Scientist: The target is a DUF4325 domain-containing protein from Sphingobacteriaceae.

Target sequence: MLINNDFEMKINVIDILKSPNASLHDDGLMIYEEVKKQFKSAEPNDIEIDFSAIKRCSTLFLNASFGKLLAEYGEETVRKYIHPIGYNQILTFMDKYNDMWDNVINRDNYQAYREEAFA

Starting binder: PITFSDIDPDVLDRYLDGGIMAAGDRGIEDPNELVDFVARFILIRLGRLTQENIDSIARELYEYLGYPPPQ

Predicted starting complex, target first:
Amino acid sequence: MLINNDFEMKINVIDILKSPNASLHDDGLMIYEEVKKQFKSAEPNDIEIDFSAIKRCSTLFLNASFGKLLAEYGEETVRKYIHPIGYNQILTFMDKYNDMWDNVINRDNYQAYREEAFA
Amino acid sequence: PITFSDIDPDVLDRYLDGGIMAAGDRGIEDPNELVDFVARFILIRLGRLTQENIDSIARELYEYLGYPPPQ
């Protein structure tokens, strides 16, 4: 009988990226690939994605990491099992994270909005 | 010249995020091209696009994006 929480996994973003700035598409892909290695969709487990020591995060990074996971596994699975933590120091993290979710769910409207807001 | 510390934090964050996204949409992968694009993106929106300001912001962008500074 196992006496620890074998299904609790933690990914320290700083350890994967080796940088306090989660900014680039490839940075997001590194996190996406790490989650895929540890996530067992047939036997789902909680994964904490810990942003401790990360100072800045971009919407591009979030789209390439959580956005890809959301597209692959679906809203219910990501919401239930894949948890960002440790981000209180990152300016506007939750705004960008929520924008990523809205983008994936409401894909047609996201491109039009983004072009207007940042043109 | 302007540095990151001269820019309101919320404005800088918004322009950095927008510039990085726009560069990604264009497929810009070369570090020097990416830095130049994002620096110009920020400075155009601030109304402060000069070569002196581009050089200043670019220097900070190399560190921000995790690239080695140019020699």
């Amino acid at each position: 009988m196992l006496i620890n929480n074998d299904f609790e996994m933690k990914i320290n973003v700083i350890d994967i990226l080796k940088s306090p700035n989660a900014s680039l598409h490839d940075d997001g892909l590194m996190i996406y690939e790490e989650v895929k290695k540890q996530f067992k969709s047939a036997e789902p487990n909680d994964i904490e994605i810990d942003f401790s020591a990360i100072k800045r995060c971009s919407t591009l990074f979030l789209n390439a990491s959580f956005g890809k996971l959301l597209a692959e596994y679906g809203e219910e699975t990501v919401r239930k099992y894949i948890h960002p933590i440790g981000y209180n120091q990152i300016l506007t993290f939750m705004d960008k994270y929520n924008d990523m979710w809205d983008n994936v769910i409401n894909r047609d409207n996201y491109q039009a909005y983004r072009e207007e807001a940042f043109a | 010249p302007i540095t990151f510390s001269d820019i309101d934090p919320d404005v800088l964050d918004r322009y950095l995020d927008g510039g990085i996204m726009a560069a990604g949409d264009r497929g810009i992968e070369d570090p020097n091209e990416l830095v130049d694009f994002v620096a110009r993106f920020i400075l155009i929106r601030l109304g402060r696009l000069t070569q002196e300001n581009i050089d200043s912001i670019a220097r900070e962008l190399y560190e921000y994006l995790g690239y080695p500074p140019p020699q």

Every structure and binding verdict here comes from a computed interface, not a measurement.

What happens in the first round, with the binder replacements L16→F, E63→F and Y67→M?

Colleague: That variant ranks lower than the start, which remains the baseline. Originally, the binder's loop residue Y67 rests against target L24, while L16 in helix 1 grazes target R56 and E63 in helix 3 grazes target N21. The variant cannot be placed reliably on the target, so its contacts are unknown, and no single replacement can take the blame.

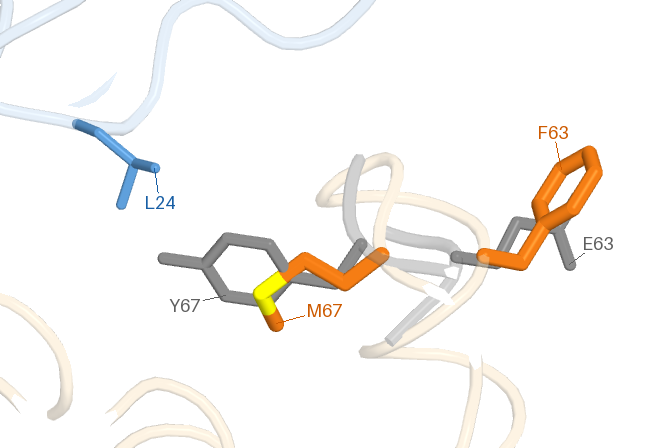
Binder E63→F and Y67→M near target L24, with old side chains gray, new ones orange and target residues blue. The close-ups each come from a single predicted structure, whose polar contacts are dashed; the text follows the consensus of the predictions, so the two can differ.

Scientist: What about E63→D alone?

Colleague: The ranking hardly moves, and the baseline stays. The shorter acid makes a backbone hydrogen bond to target N21, but binder Y64 loses its hydrogen bond to target S23, and binder L65 loses its contact with target L24. The gain and losses may cancel.

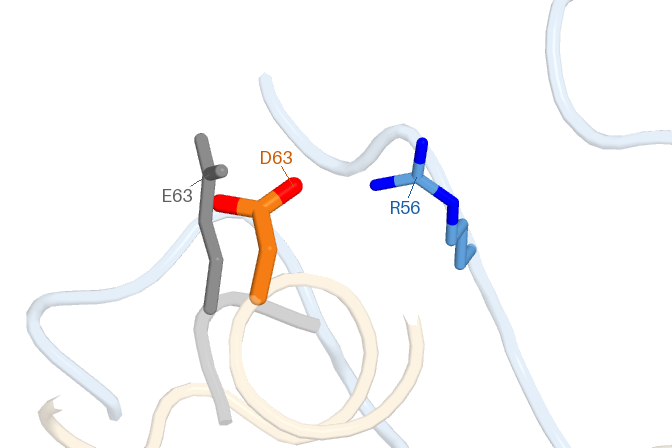
Binder E63→D, shown with target R56.

Scientist: And G18→F, in helix 1?

Colleague: It is predicted to bind more weakly, so glycine stays. Binder G18 has no steady contact with the target, and with phenylalanine the binding arrangement becomes uncertain. A large ring may crowd a spot where glycine fits, though the contacts do not establish that.

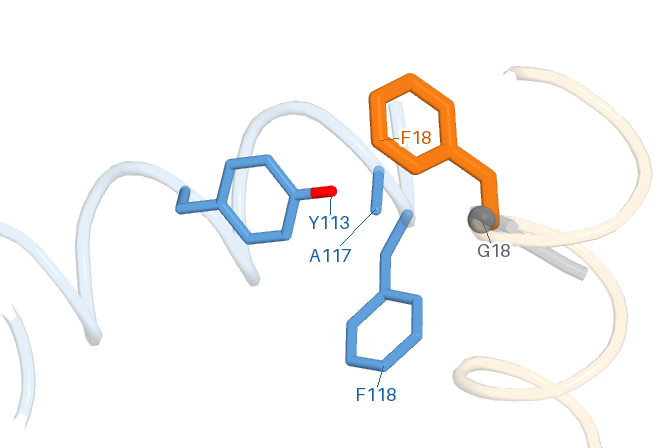
Binder G18→F, shown with target Y113, A117 and F118.

Scientist: How does N32→H fare, in helix 2?

Colleague: It ranks about level with the baseline and is not kept. Neither asparagine nor histidine makes lasting contact with the target here, which probably explains the indifference.

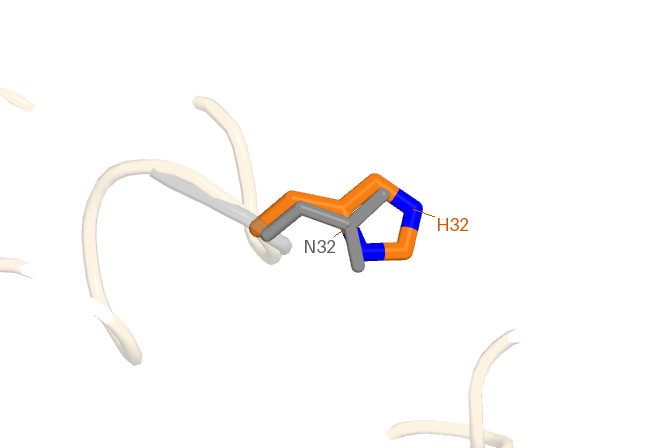
Binder N32→H, with no target residue close enough to draw.

Scientist: What does Y64→D do in helix 3?

Colleague: This design is predicted to bind more tightly and becomes the baseline. Tyrosine lies against target N21, S23 and R56, with a hydrogen bond to S23 and a backbone hydrogen bond to N21. Aspartate keeps that backbone bond, adds another hydrogen bond to N21 and forms a salt bridge with the positively charged R56. The S23 contacts go, as does the contact between binder D13 and target L91. A smaller side chain may suit these target loops better, though the share owed to charge is unclear.

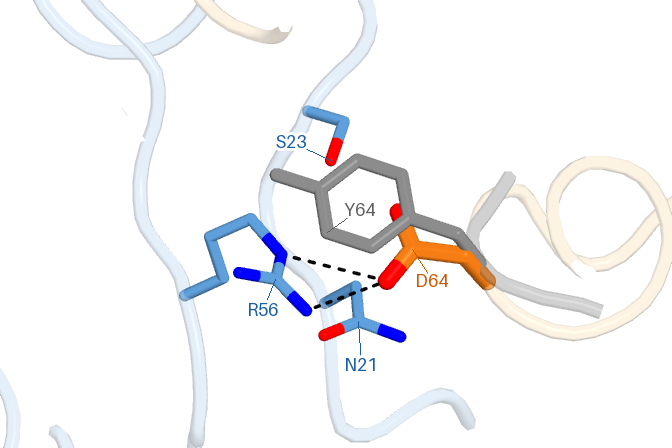
Binder Y64→D beside target N21, S23 and R56.

Scientist: With D64 in place, what about its neighbor, L65→P?

Colleague: That ranks far lower, and leucine stays. Binder L65 only brushes target S23 and L24 in this baseline, yet the proline variant has no dependable placement. Proline lacks the backbone hydrogen that a helix needs for bonding, so it may distort helix 3 right beside D64.

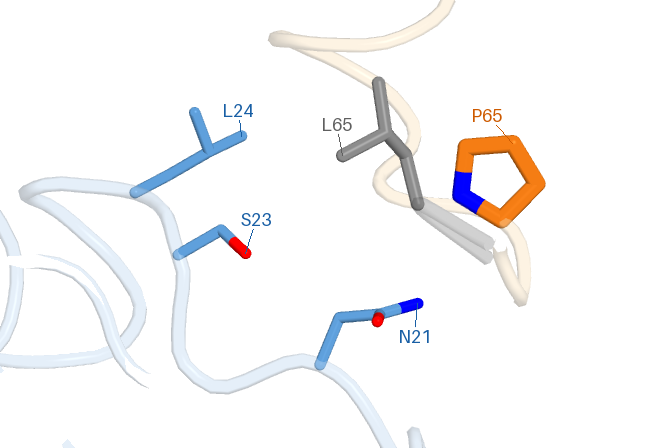
Binder L65→P near target N21, S23 and L24.

Scientist: Suppose a round combines L16→Y, E63→Y and D64→Q.

Colleague: Predicted binding is far weaker, so the baseline holds. Beforehand, binder L16 leans on target R56, binder E63 has no steady partner, and binder D64 engages target N21 and R56. The new contacts cannot be read with confidence. Glutamine removes a charge and the tyrosines add bulk, but their effects cannot be separated.

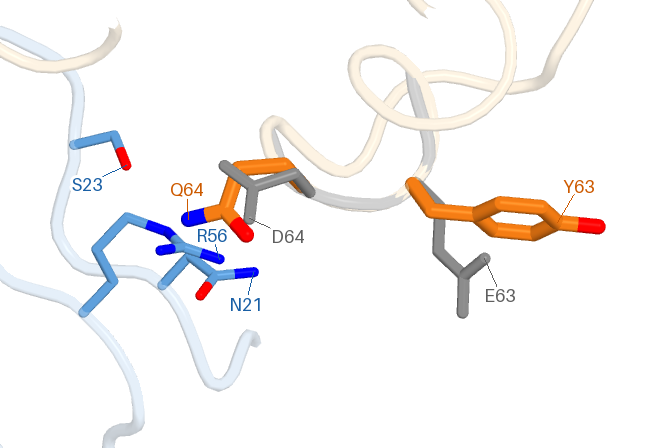
Binder D64→Q and E63→Y, laid onto the earlier design's pose, with target N21, S23 and R56.

Scientist: Back in helix 1, what comes of G24→H?

Colleague: It ranks far higher, and H24 joins D64 in the baseline. Glycine offers no steady contact, whereas histidine reaches target H25 and L60, both in helices. A side chain here plausibly covers surface that glycine leaves bare. Replacing the flexible glycine may also steady the binder's helix.

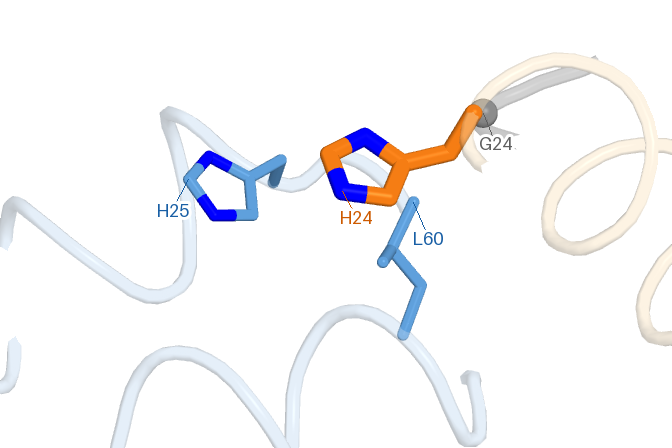
Binder G24→H beside target H25 and L60.

Scientist: And H24→N at that same position?

Colleague: Predicted binding is essentially unchanged, and histidine stays. Asparagine still meets target L60 but no longer target H25. That suggests neither the ring nor the H25 contact is essential.

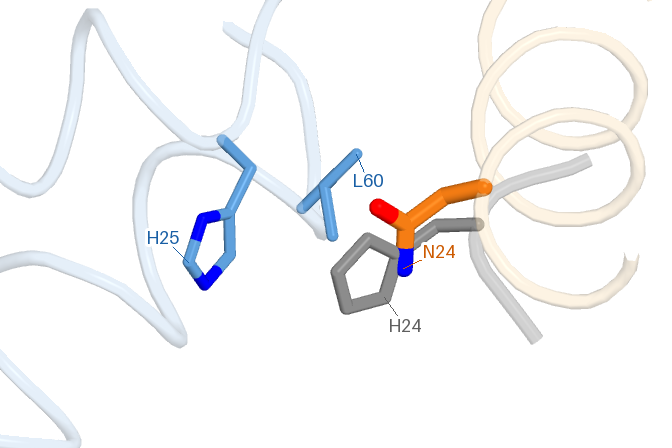
Binder H24→N with target H25 and L60.

Scientist: What about D17→V, H24→I and D64→E together?

Colleague: The combination ranks far lower and is dropped. In the baseline, binder D17 in helix 1 nestles against target S58, T59 and K96, hydrogen bonding to both the backbone and side chain of T59. Binder H24 covers target H25 and L60, and binder D64 bonds to target N21 and R56. No trustworthy complex emerges for the variant. Valine's side chain cannot make aspartate's hydrogen bonds, which is a plausible cause, but either other replacement could contribute.

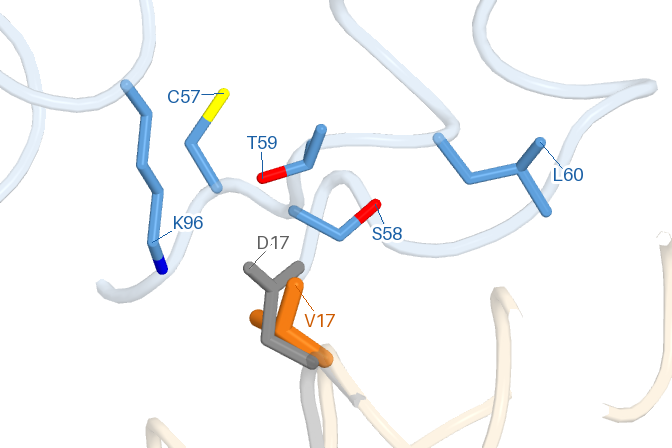
Binder D17→V, laid onto the earlier design's pose, with target S58, T59, L60 and K96.

Scientist: How does L34→F do, in helix 2?

Colleague: It is predicted to bind more tightly, so F34 is carried forward. Leucine only just reaches target L24, while phenylalanine settles against it. The larger hydrophobic side chain probably closes a gap and shields more of that target leucine from water.

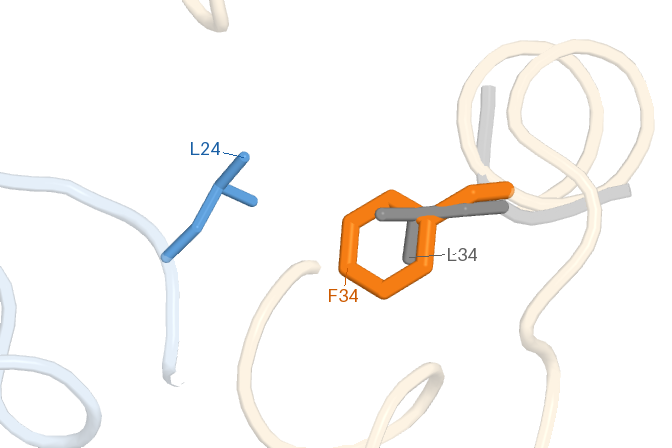
Binder L34→F next to target L24.

Scientist: What follows from D17→P, F34→Y and Y67→F?

Colleague: This variant is predicted to bind far more weakly, and the baseline is unchanged. Before the replacements, binder D17 hydrogen bonds to target T59, and binder F34 and Y67 both touch target L24. Afterward, the binder's position is too uncertain to assign contacts. Proline could both remove those hydrogen bonds and bend helix 1, although this round does not isolate it.

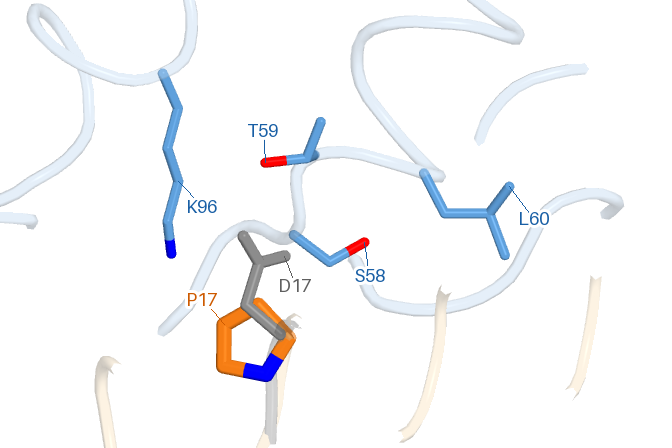
Binder D17→P, laid onto the earlier design's pose, with target S58, T59, L60 and K96.

Scientist: And H24→F by itself?

Colleague: It ranks much the same, so H24 remains. Phenylalanine lies against target H25 and L60 just as histidine does. Histidine, asparagine and phenylalanine all reach L60, so having a side chain that fills this space seems to matter more than its polarity.

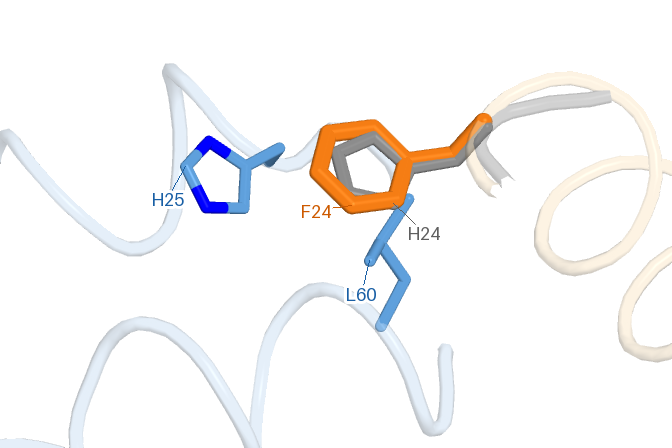
Binder H24→F beside target H25 and L60.

Scientist: What about a round with D13→F, D17→E and D64→N?

Colleague: It ranks far below the baseline, and none is kept. Binder D13 in helix 1 normally hydrogen bonds to target T92 and forms a salt bridge with target K96. Binder D17 holds target T59, and binder D64 pairs with target R56. The variant has no convincing docked arrangement. Losing the charge at 13 or lengthening the acid at 17 could upset the polar contacts around target K96, but the effect of each replacement is unresolved.

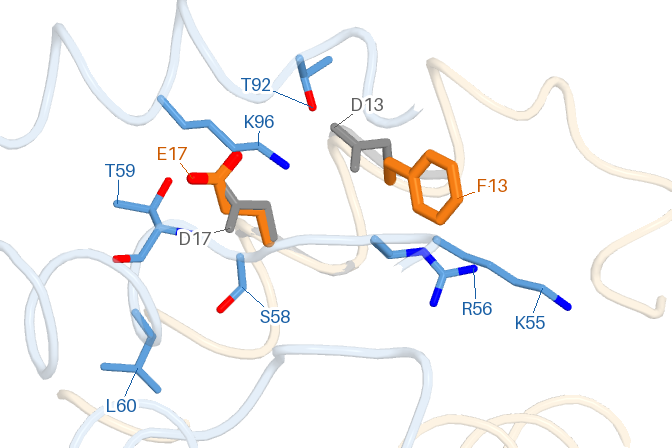
Binder D17→E and D13→F, laid onto the earlier design's pose, with target residues including R56, T59, T92 and K96.

Scientist: How do D10→L, I20→L and Y67→F fare?

Colleague: Together they rank higher, and all three enter the baseline. In helix 1, binder D10 has no steady contact, whereas L10 meets target L91, and binder D13 regains its own contact with L91. Binder position 20 shifts from target L60 to target S23, while F67 keeps tyrosine's contact with target L24. The new hydrophobic pairing at L91 is an appealing explanation, but the credit belongs to the set.

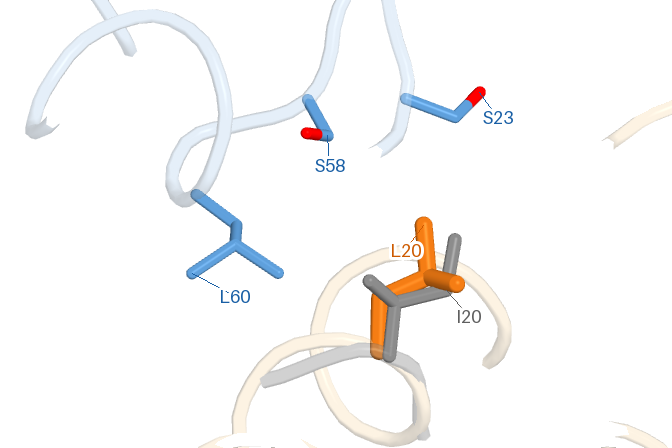
Binder I20→L among target S23, S58 and L60.

Scientist: What does D64→L do?

Colleague: There is little difference in rank, and D64 stays. Leucine gives up the salt bridge but lies against target N21 and R56 and preserves the backbone hydrogen bond to N21. The charge therefore looks dispensable, perhaps because contact along the arginine side chain compensates.

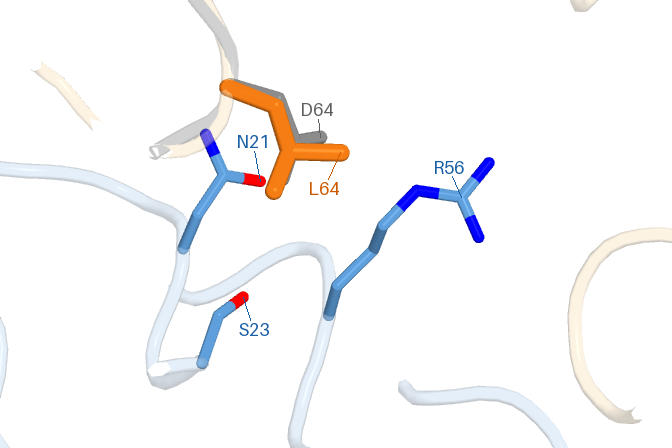
Binder D64→L beside target N21, S23 and R56.

Scientist: Which design is best overall?

Colleague: The one carrying D10→L, I20→L, G24→H, L34→F, Y64→D and Y67→F. It ranks far higher than the start, and its interface is predicted with confidence.

Final binder: PITFSDIDPLVLDRYLDGGLMAAHDRGIEDPNEFVDFVARFILIRLGRLTQENIDSIARELYEDLGFPPPQ

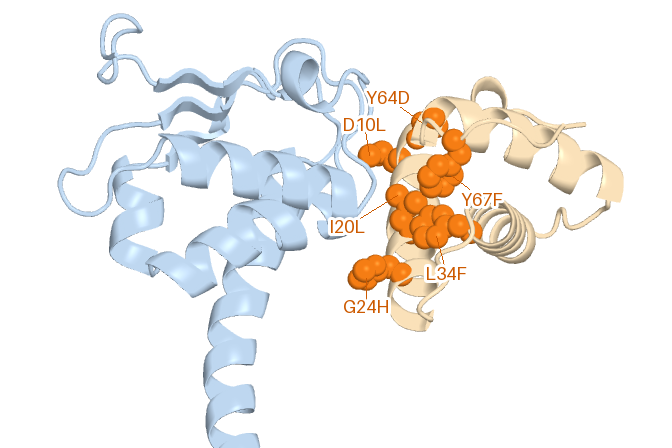
The whole final complex, with the target pale blue, the binder pale orange and side chains that differ from the start as orange spheres.

Scientist: So what does this target want from a binder?

Colleague: The predictions favor a helix 1 with a polar center and mostly hydrophobic contacts around it. Binder D13 bonds to target T92 and K96, and binder D17 to target T59. Both aspartates look worth keeping, though neither is replaced alone. Around them, binder L10 meets target L91, L16 meets target R56, L20 meets target S23, and M21 meets target T59 and L60. Binder position 24 does best with a side chain that reaches target L60, and histidine, asparagine and phenylalanine serve about equally.

Target L24 is best surrounded by hydrophobic groups, here binder F34, L65 and F67, with phenylalanine preferred to leucine at 34. At binder position 64, aspartate or leucine suits target N21 and R56, and both retain the backbone hydrogen bond to N21.

In the binder, the predictions disfavor glycine at 24, tyrosine at 64, phenylalanine at 18 and proline at 65. Aromatic rings at 16 and 63 and replacements of D13 or D17 also look risky, although that evidence comes only from combined changes.